Designing a minibinder against a PilX domain protein

The target is the type 4 fimbrial biogenesis protein PilX N-terminal domain-containing protein from a Deltaproteobacteria bacterium.

Target sequence: MTAIGLLSIVLLGTAVGADRATRFTEYSKTAATALTLVQDESEQLMAAAAGSAALAAGAHGDASNPITSTGAAGGTYTRTWTVTSNSPTAGLLSINVQVAWNLYGSDYNVNQVVIRCTSAC

Starting binder sequence: DEETIFEIILEIQQIILSIRQLYRLGYRVRRGEISPEEVREASRQIISDIRKHIEELIKALKELA

The predicted pose of the binder on its target:
């Protein structure tokens, strides 16, 4: 009984430790994916033509939300962005790109503020 | 706490992204794509966003201590 009991406690401790390592791996994977999605949208918005609908003042989102790590439909990430015209000063657009997701029952998001000229710059 | 540690990691990564925006802004100045006055205002906004993330990072670190 004592040897089997000790082994059981060690195995349970090892299983808990492995589960926590797995959870940290998923945290890291989802964070990396979310940051990539934020950067991808930011680059697209920086390169967008002046007068593009995606640069109109107000709230925007991917048509395919929730998206995958590649931006396709059927994923778990919600990518949105908000355009503020004439911010921080006249002639500039301030864009806040956000990706939100749920992991292990908790909501997470990352945001990136990018600033570009209202017209081509 | 697992969630607090994750929040710290996210704040650090958002600071890194904002620093990349400052570097990108400097590149655009060298290409002549943006005026010095527009650069000054844009960099002030980016630095302000960095300061907000640093404050949240410090708050989260205090929760661990």
């Amino acid at each position: 009984m004592t040897a089997i009991g000790l082994l059981s406690i060690v195995l349970l401790g090892t299983a808990v430790g492995a589960d926590r390592a797995t959870r940290f791996t998923e945290y890291s994977k989802t964070a990396a994916t979310a940051l990539t999605l934020v950067q991808d949208e930011s680059e697209q918005l920086m390169a967008a033509a002046a007068g593009s609908a995606a640069l109109a003042a107000g709230a925007h989102g991917d048509a395919s939300n929730p998206i995958t790590s590649t931006g396709a439909a059927g994923g778990t990430y919600t990518r949105t962005w908000t355009v503020t015209s004439n911010s921080p000063t006249a002639g500039l657009l301030s864009i806040n790109v956000q990706v939100a997701w749920n992991l292990y029952g908790s909501d997470y998001n990352v945001n990136q503020v990018v600033i570009r000229c209202t017209s081509a710059c | 706490d697992e969630e607090t540690i994750f929040e710290i990691i996210l704040e650090i990564q958002q600071i890194i992204l904002s620093i990349r925006q400052l570097y990108r802004l400097g590149y655009r100045v060298r290409r002549g794509e943006i005026s010095p006055e527009e650069v000054r205002e844009a960099s002030r906004q980016i630095i302000s966003d960095i300061r907000k993330h640093i404050e949240e990072l410090i708050k989260a670190l205090k929760e661990l201590a």

Every structure and binding outcome here comes from computation, not measurement.

Round 1. Problem: What is the verdict on mutating the binder's glutamine 14 to arginine? Solution: Detrimental, by prediction. Gln14, in the first helix, rests against target Val110 and hydrogen-bonds to the backbone of Asn111. Arg14 cannot be placed reliably; perhaps the longer, charged side chain fits poorly against this strand.

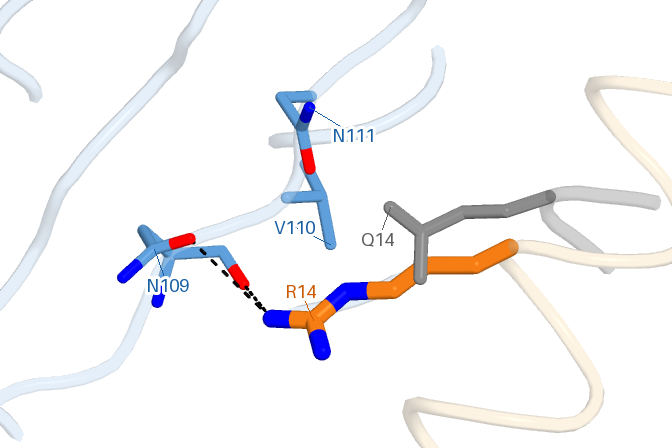
Glutamine 14 to arginine near target Val110 and Asn111, with the old side chain gray, the new orange and target residues blue. Each close-up shows one of several predicted models, with close polar atoms joined by dashes; the text follows the consensus of the predictions, so the two can differ.

Round 2. Problem: Where does glutamine 21 to arginine stand against the incumbent, still the starting design? Solution: Level in predicted binding. This first-helix position trades contact with target Val114 for contact with Gln112 and a hydrogen bond to the Val113 backbone. The binder shifts, and its Phe6 leaves target Ala31 and Trp101, so gains and losses may cancel. The incumbent stays.

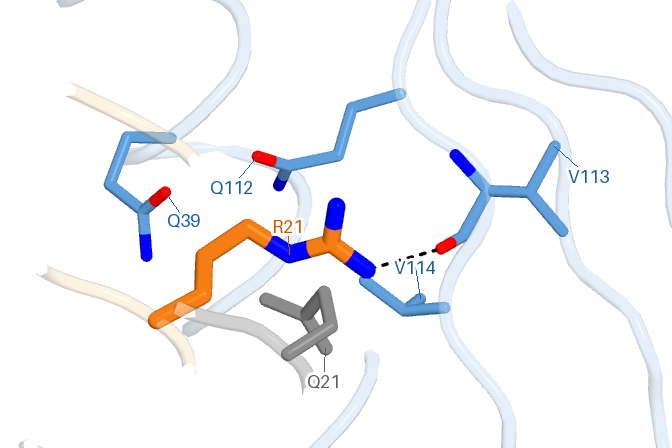
Glutamine 21 to arginine beside target Gln112, Val113 and Val114.

Round 3. Problem: If the incumbent acquires lysine in place of arginine 20, which way does binding move? Solution: Probably nowhere, the prediction says. First-helix Arg20 hydrogen-bonds to target Gln39, which lysine only grazes, so that bond seems to contribute little. Arg20 remains.

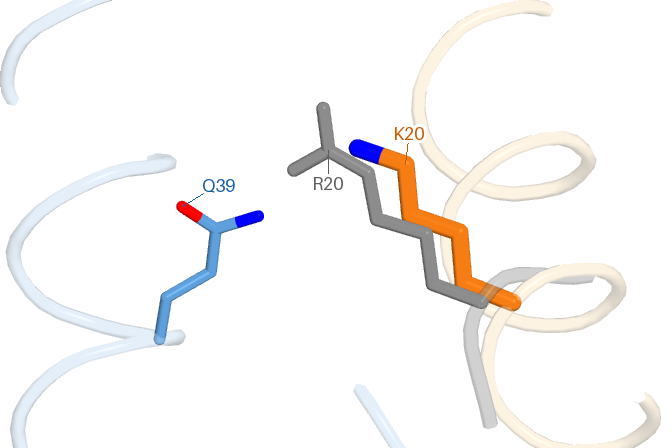
Arginine 20 to lysine beside target Gln39.

Round 4. Problem: Would you expect phenylalanine 6 to leucine to loosen the binder's hold? Solution: Yes, the predicted hold loosens. Phe6, early in the first helix, nestles among target Tyr27, Ala31, Trp101 and Tyr108. The leucine variant has no dependable placement, but this aromatic pocket plausibly needs a broad ring to fill it.

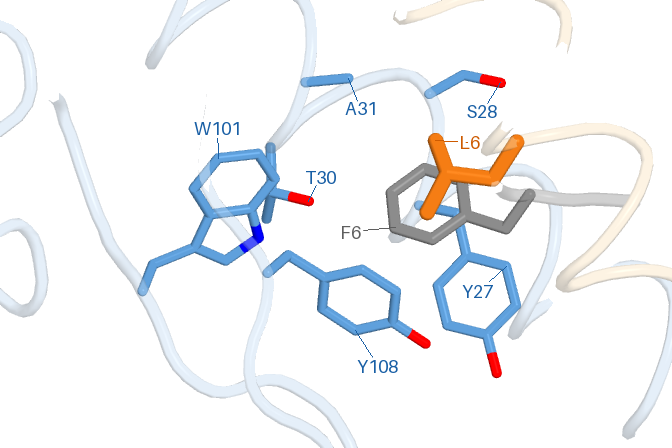
Phenylalanine 6 to leucine among target Tyr27, Ala31, Trp101 and Tyr108.

Round 5. Problem: What is the verdict on leucine 10 to glycine? Solution: Predicted to be detrimental. One turn beyond Phe6, Leu10 lies against target Tyr108 and Val110. The variant's position is uncertain, but glycine removes the hydrophobic side chain and tends to destabilize helices, and either could explain the loss.

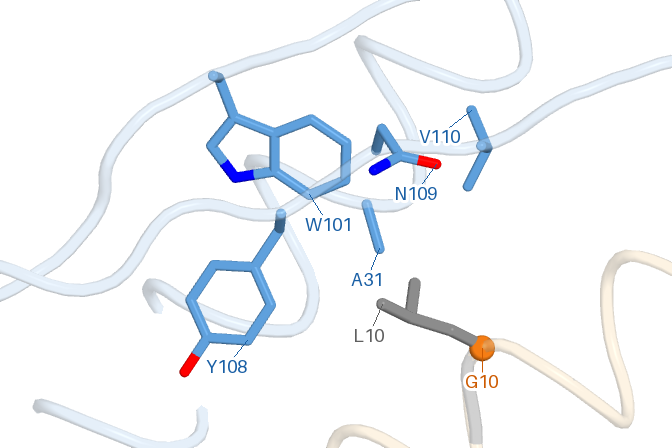
Leucine 10 to glycine, overlaid on the earlier pose, near target Tyr108 and Val110.

Round 6. Problem: Where does glutamate 41 to valine stand relative to the incumbent? Solution: About level in the computation. Both side chains reach from the second helix to Pro88 and Thr89 in a target loop, suggesting that this contact needs no charge. Glu41 stays.

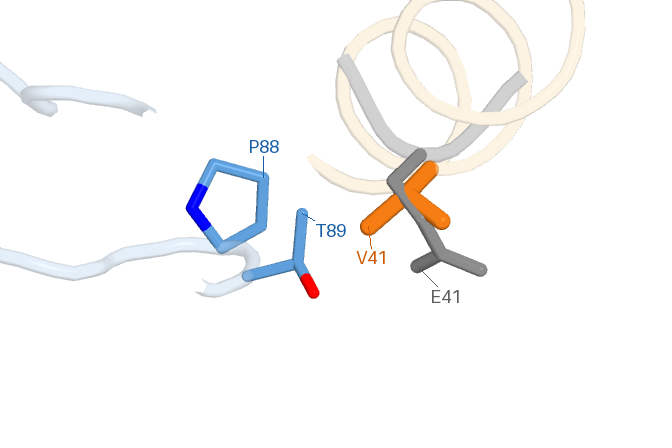
Glutamate 41 to valine beside target Pro88 and Thr89.

Round 7. Problem: Which way would arginine 24 to leucine move binding? Solution: Predicted binding stays flat. Arg24, late in the first helix, forms a salt bridge with target Glu43, while leucine makes no lasting contact. The bridge appears dispensable in this design, though the incumbent keeps it.

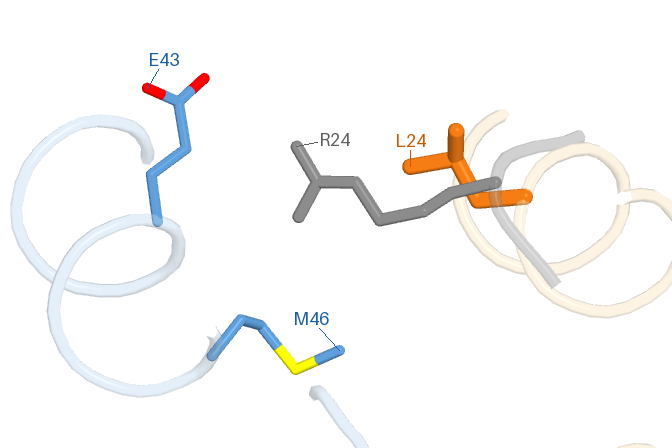
Arginine 24 to leucine near target Glu43 and Met46.

Round 8. Problem: Would glutamine 45 to methionine loosen the hold? Solution: No, it is predicted to tighten it. Second-helix Gln45 touches target Pro88 and Ile115; methionine keeps both and adds Ser94 and Val113, although binder Gln21 loses target Val114. A flexible, nonpolar side chain probably suits this largely hydrophobic patch better than an amide. The variant becomes the incumbent.

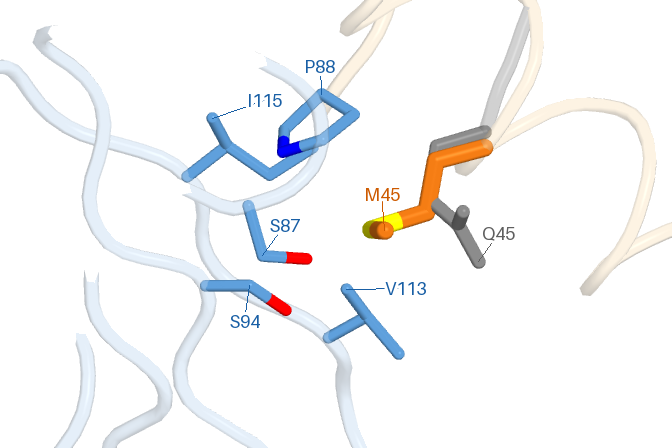
Glutamine 45 to methionine among target Pro88, Ser94, Val113 and Ile115.

Round 9. Problem: What is the verdict on combining glutamate 38 to glutamine, isoleucine 46 to leucine and aspartate 49 to glutamate? Solution: Strongly beneficial, by prediction. All three sit in the second helix. Position 38 keeps target Leu92, adding Thr89 and a hydrogen bond to the Ala90 backbone. Position 46 stays against target Ile115. The longer Glu49 keeps target Val113 and hydrogen-bonds to Asn111, as binder His53 now does too. These bonds may secure the helix at two separate points, but no single mutation can be credited. All three carry forward.

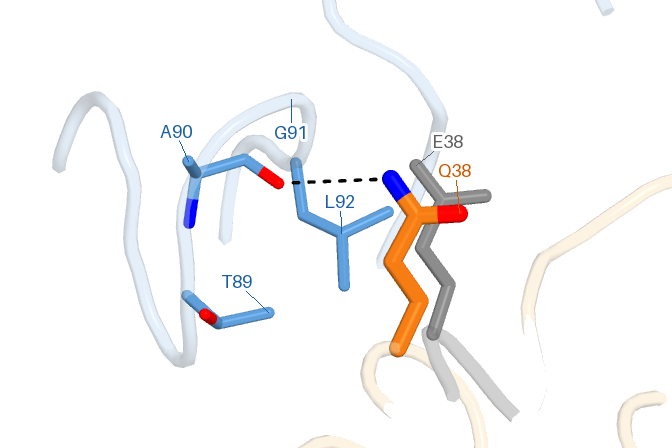
Glutamate 38 to glutamine beside target Thr89, Ala90 and Leu92.

Round 10. Problem: Where does a variant with leucine 10 to tyrosine, leucine 17 to isoleucine and methionine 45 to glutamine stand? Solution: Far behind the incumbent in predicted binding. Leu10 by now touches target Ala31, Trp101 and Tyr108; tyrosine instead meets Leu35, Val110 and the Asn111 backbone. First-helix position 17 keeps target Gln112 but loses Gln39, and position 45 gives up Ser94 and Val113. The binder shifts, breaking its Glu2 salt bridge to target Arg23. Reversing round 8 probably hurts, and tyrosine may be too bulky, but the effects cannot be separated.

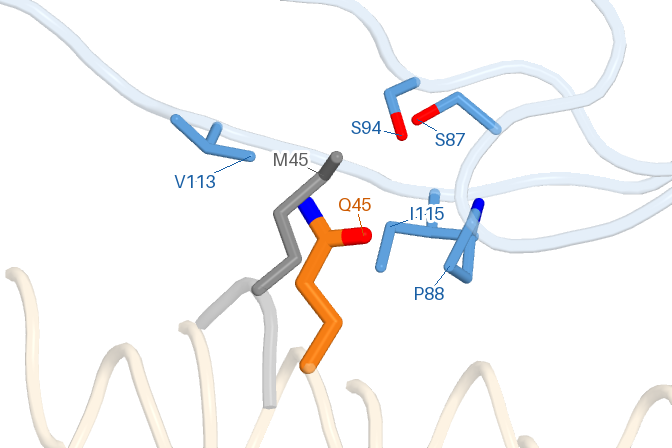
Methionine 45 to glutamine among target Pro88, Ser94, Val113 and Ile115.

Round 11. Problem: If the incumbent acquires arginine 28 to methionine, which way does binding move? Solution: Upward, the prediction says. Near the first helix's end, Arg28 only brushes target Met46 and Cys121, and methionine just as lightly brushes Ile115, Cys117 and Cys121. Binder Leu46 gains target Val113. Shedding a charge beside nonpolar residues may help, though such faint contacts do not really explain the gain. Met28 is adopted.

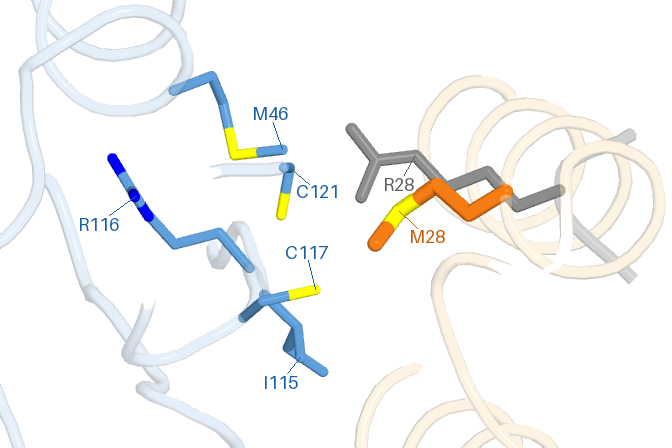
Arginine 28 to methionine near target Met46, Ile115, Cys117 and Cys121.

Round 12. Problem: Would glutamine 14 to arginine loosen the present incumbent's hold? Solution: Yes, the predicted hold loosens greatly. Arginine exchanges target Val110 and the Asn111 backbone bond for a bond to the Asn109 backbone, while binder Leu10 loses target Ala31 and Trp101. Together with round 1, this suggests that glutamine helps seat the helix in a way arginine cannot.

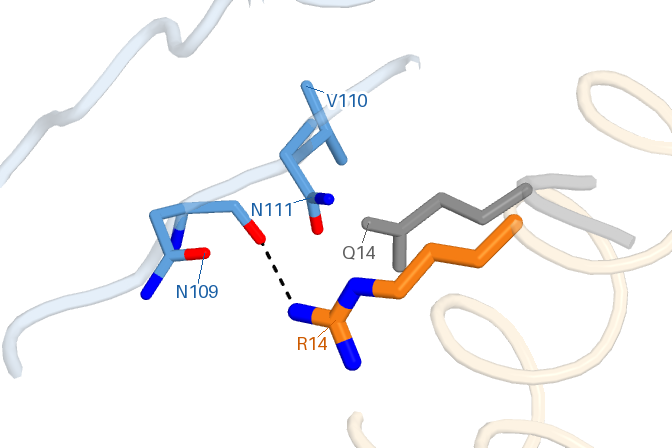
Glutamine 14 to arginine beside target Asn109, Val110 and Asn111.

Round 13. Problem: What is the verdict on glutamate 3 to tyrosine, phenylalanine 6 to asparagine and glutamine 13 to valine together? Solution: Detrimental in the computation. Along the first helix, position 3 trades hydrogen bonds with target Ser106 and Tyr108 for contact with Tyr27. Asn6 retains only Tyr27 of the aromatic pocket, and position 13 still touches target Leu35. Losing the phenylalanine ring is a likely cause, echoing round 4, but it is not isolated here.

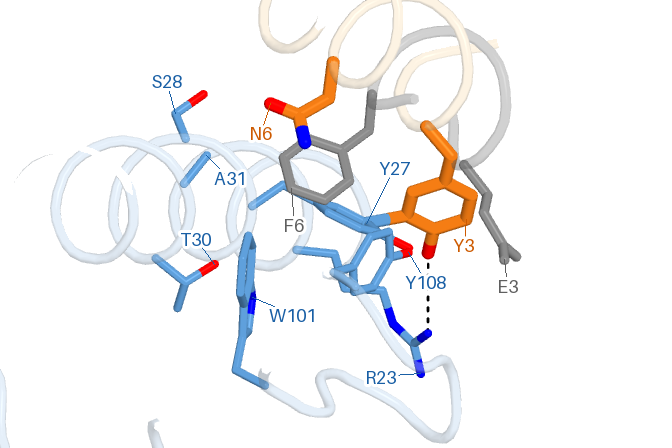
Phenylalanine 6 to asparagine and glutamate 3 to tyrosine near target Tyr27, Trp101 and Tyr108.

Round 14. Problem: Where does arginine 24 to aspartate stand relative to the incumbent? Solution: Far behind in predicted binding. Arg24 pairs with target Glu43 and leans on Met46; aspartate holds neither, and binder Glu49 and His53 lose their bonds to target Asn111. Since leucine was tolerated earlier without the salt bridge, repulsion from Glu43 is a likelier cause than the missing bridge alone.

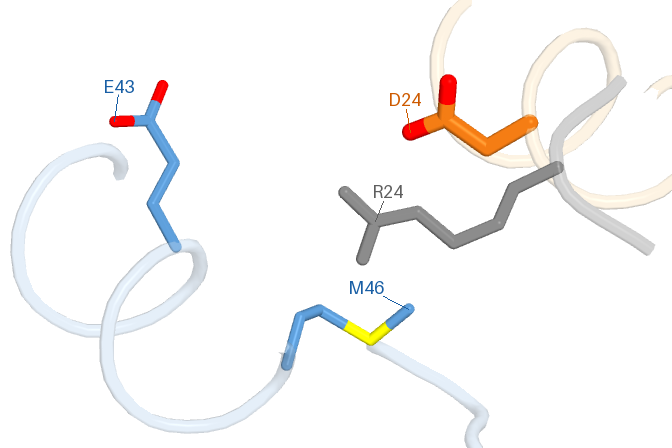
Arginine 24 to aspartate near target Glu43 and Met46.

Round 15. Problem: Which way would glutamate 7 to arginine move binding? Solution: Upward, by prediction. First-helix Glu7 scarcely reaches target Tyr108, whereas arginine lies against it and hydrogen-bonds to the Asp107 backbone. Its length and positive charge plausibly suit a site with an aromatic ring and an acidic neighbour. Arg7 joins the incumbent.

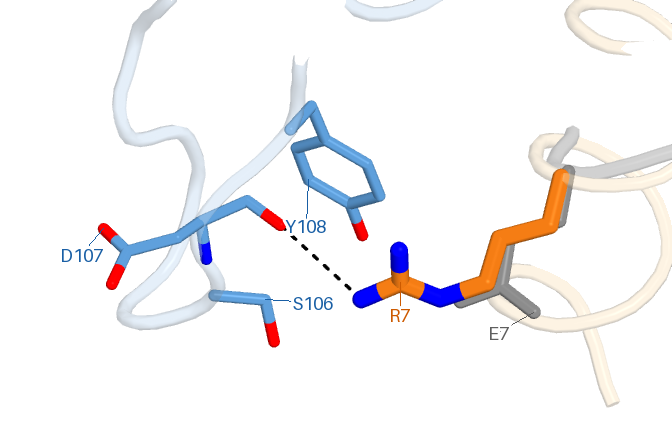
Glutamate 7 to arginine beside target Asp107 and Tyr108.

Round 16. Problem: Would alanine 42 to serine loosen the hold? Solution: No, the predicted hold is essentially unchanged. Either small side chain sits between the second helix and target Ile115, and the added hydroxyl finds no target hydrogen bond. Ala42 stays.

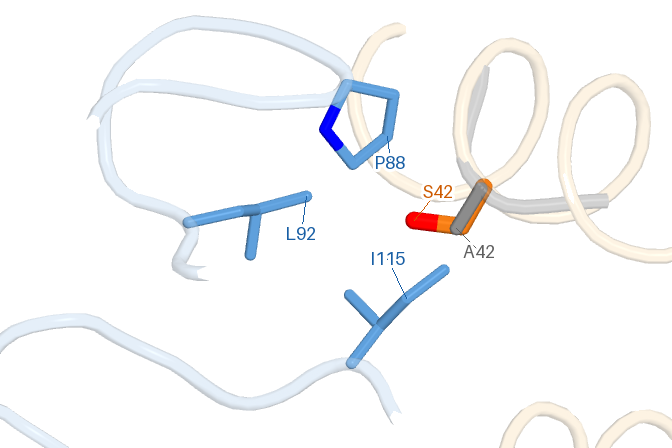
Alanine 42 to serine near target Pro88, Leu92 and Ile115.

Round 17. Problem: What is the verdict on arginine 20 to lysine in the present incumbent? Solution: Neutral, by prediction. As in round 3, the hydrogen bond to target Gln39 fades to a glancing touch at no evident cost. Arg20 is retained.

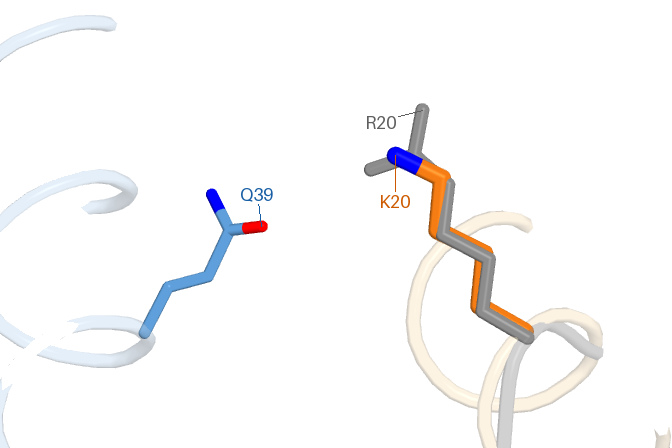
Arginine 20 to lysine beside target Gln39.

The best design overall is the incumbent from round 15, carrying Arg7, Met28, Gln38, Met45, Leu46 and Glu49. It has a confidently modelled interface and is predicted to bind far better than the starting design.

Final binder sequence: DEETIFRIILEIQQIILSIRQLYRLGYMVRRGEISPEQVREASRMLISEIRKHIEELIKALKELA

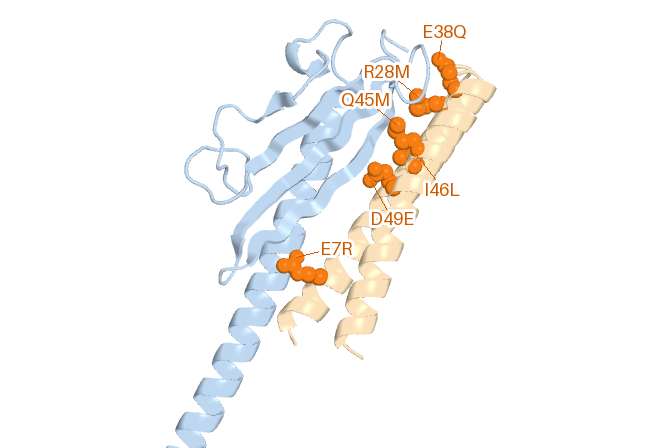
The final complex, with the target pale blue, the binder pale orange and side chains that differ from the start as orange spheres.

What does this target want from a binder? On the first helix, the predictions favor phenylalanine at 6 and leucine at 10 against target Ala31, Trp101 and Tyr108, arginine at 7 beside target Asp107, and glutamine at 14 bonding to the target's Asn111 backbone. Methionine is preferred to arginine at 28, for unclear reasons. On the second helix, they favor nonpolar methionine at 45 over target Pro88 and Ile115, and Gln38, Leu46 and Glu49 as a set, with the polar pair bonding to the target's Ala90 backbone and Asn111.

Binder positions 20, 21, 41 and 42 tolerate the replacements tried. The predictions argue against smaller side chains at 6, glycine at 10, arginine at 14, and a negative charge at 24 facing target Glu43.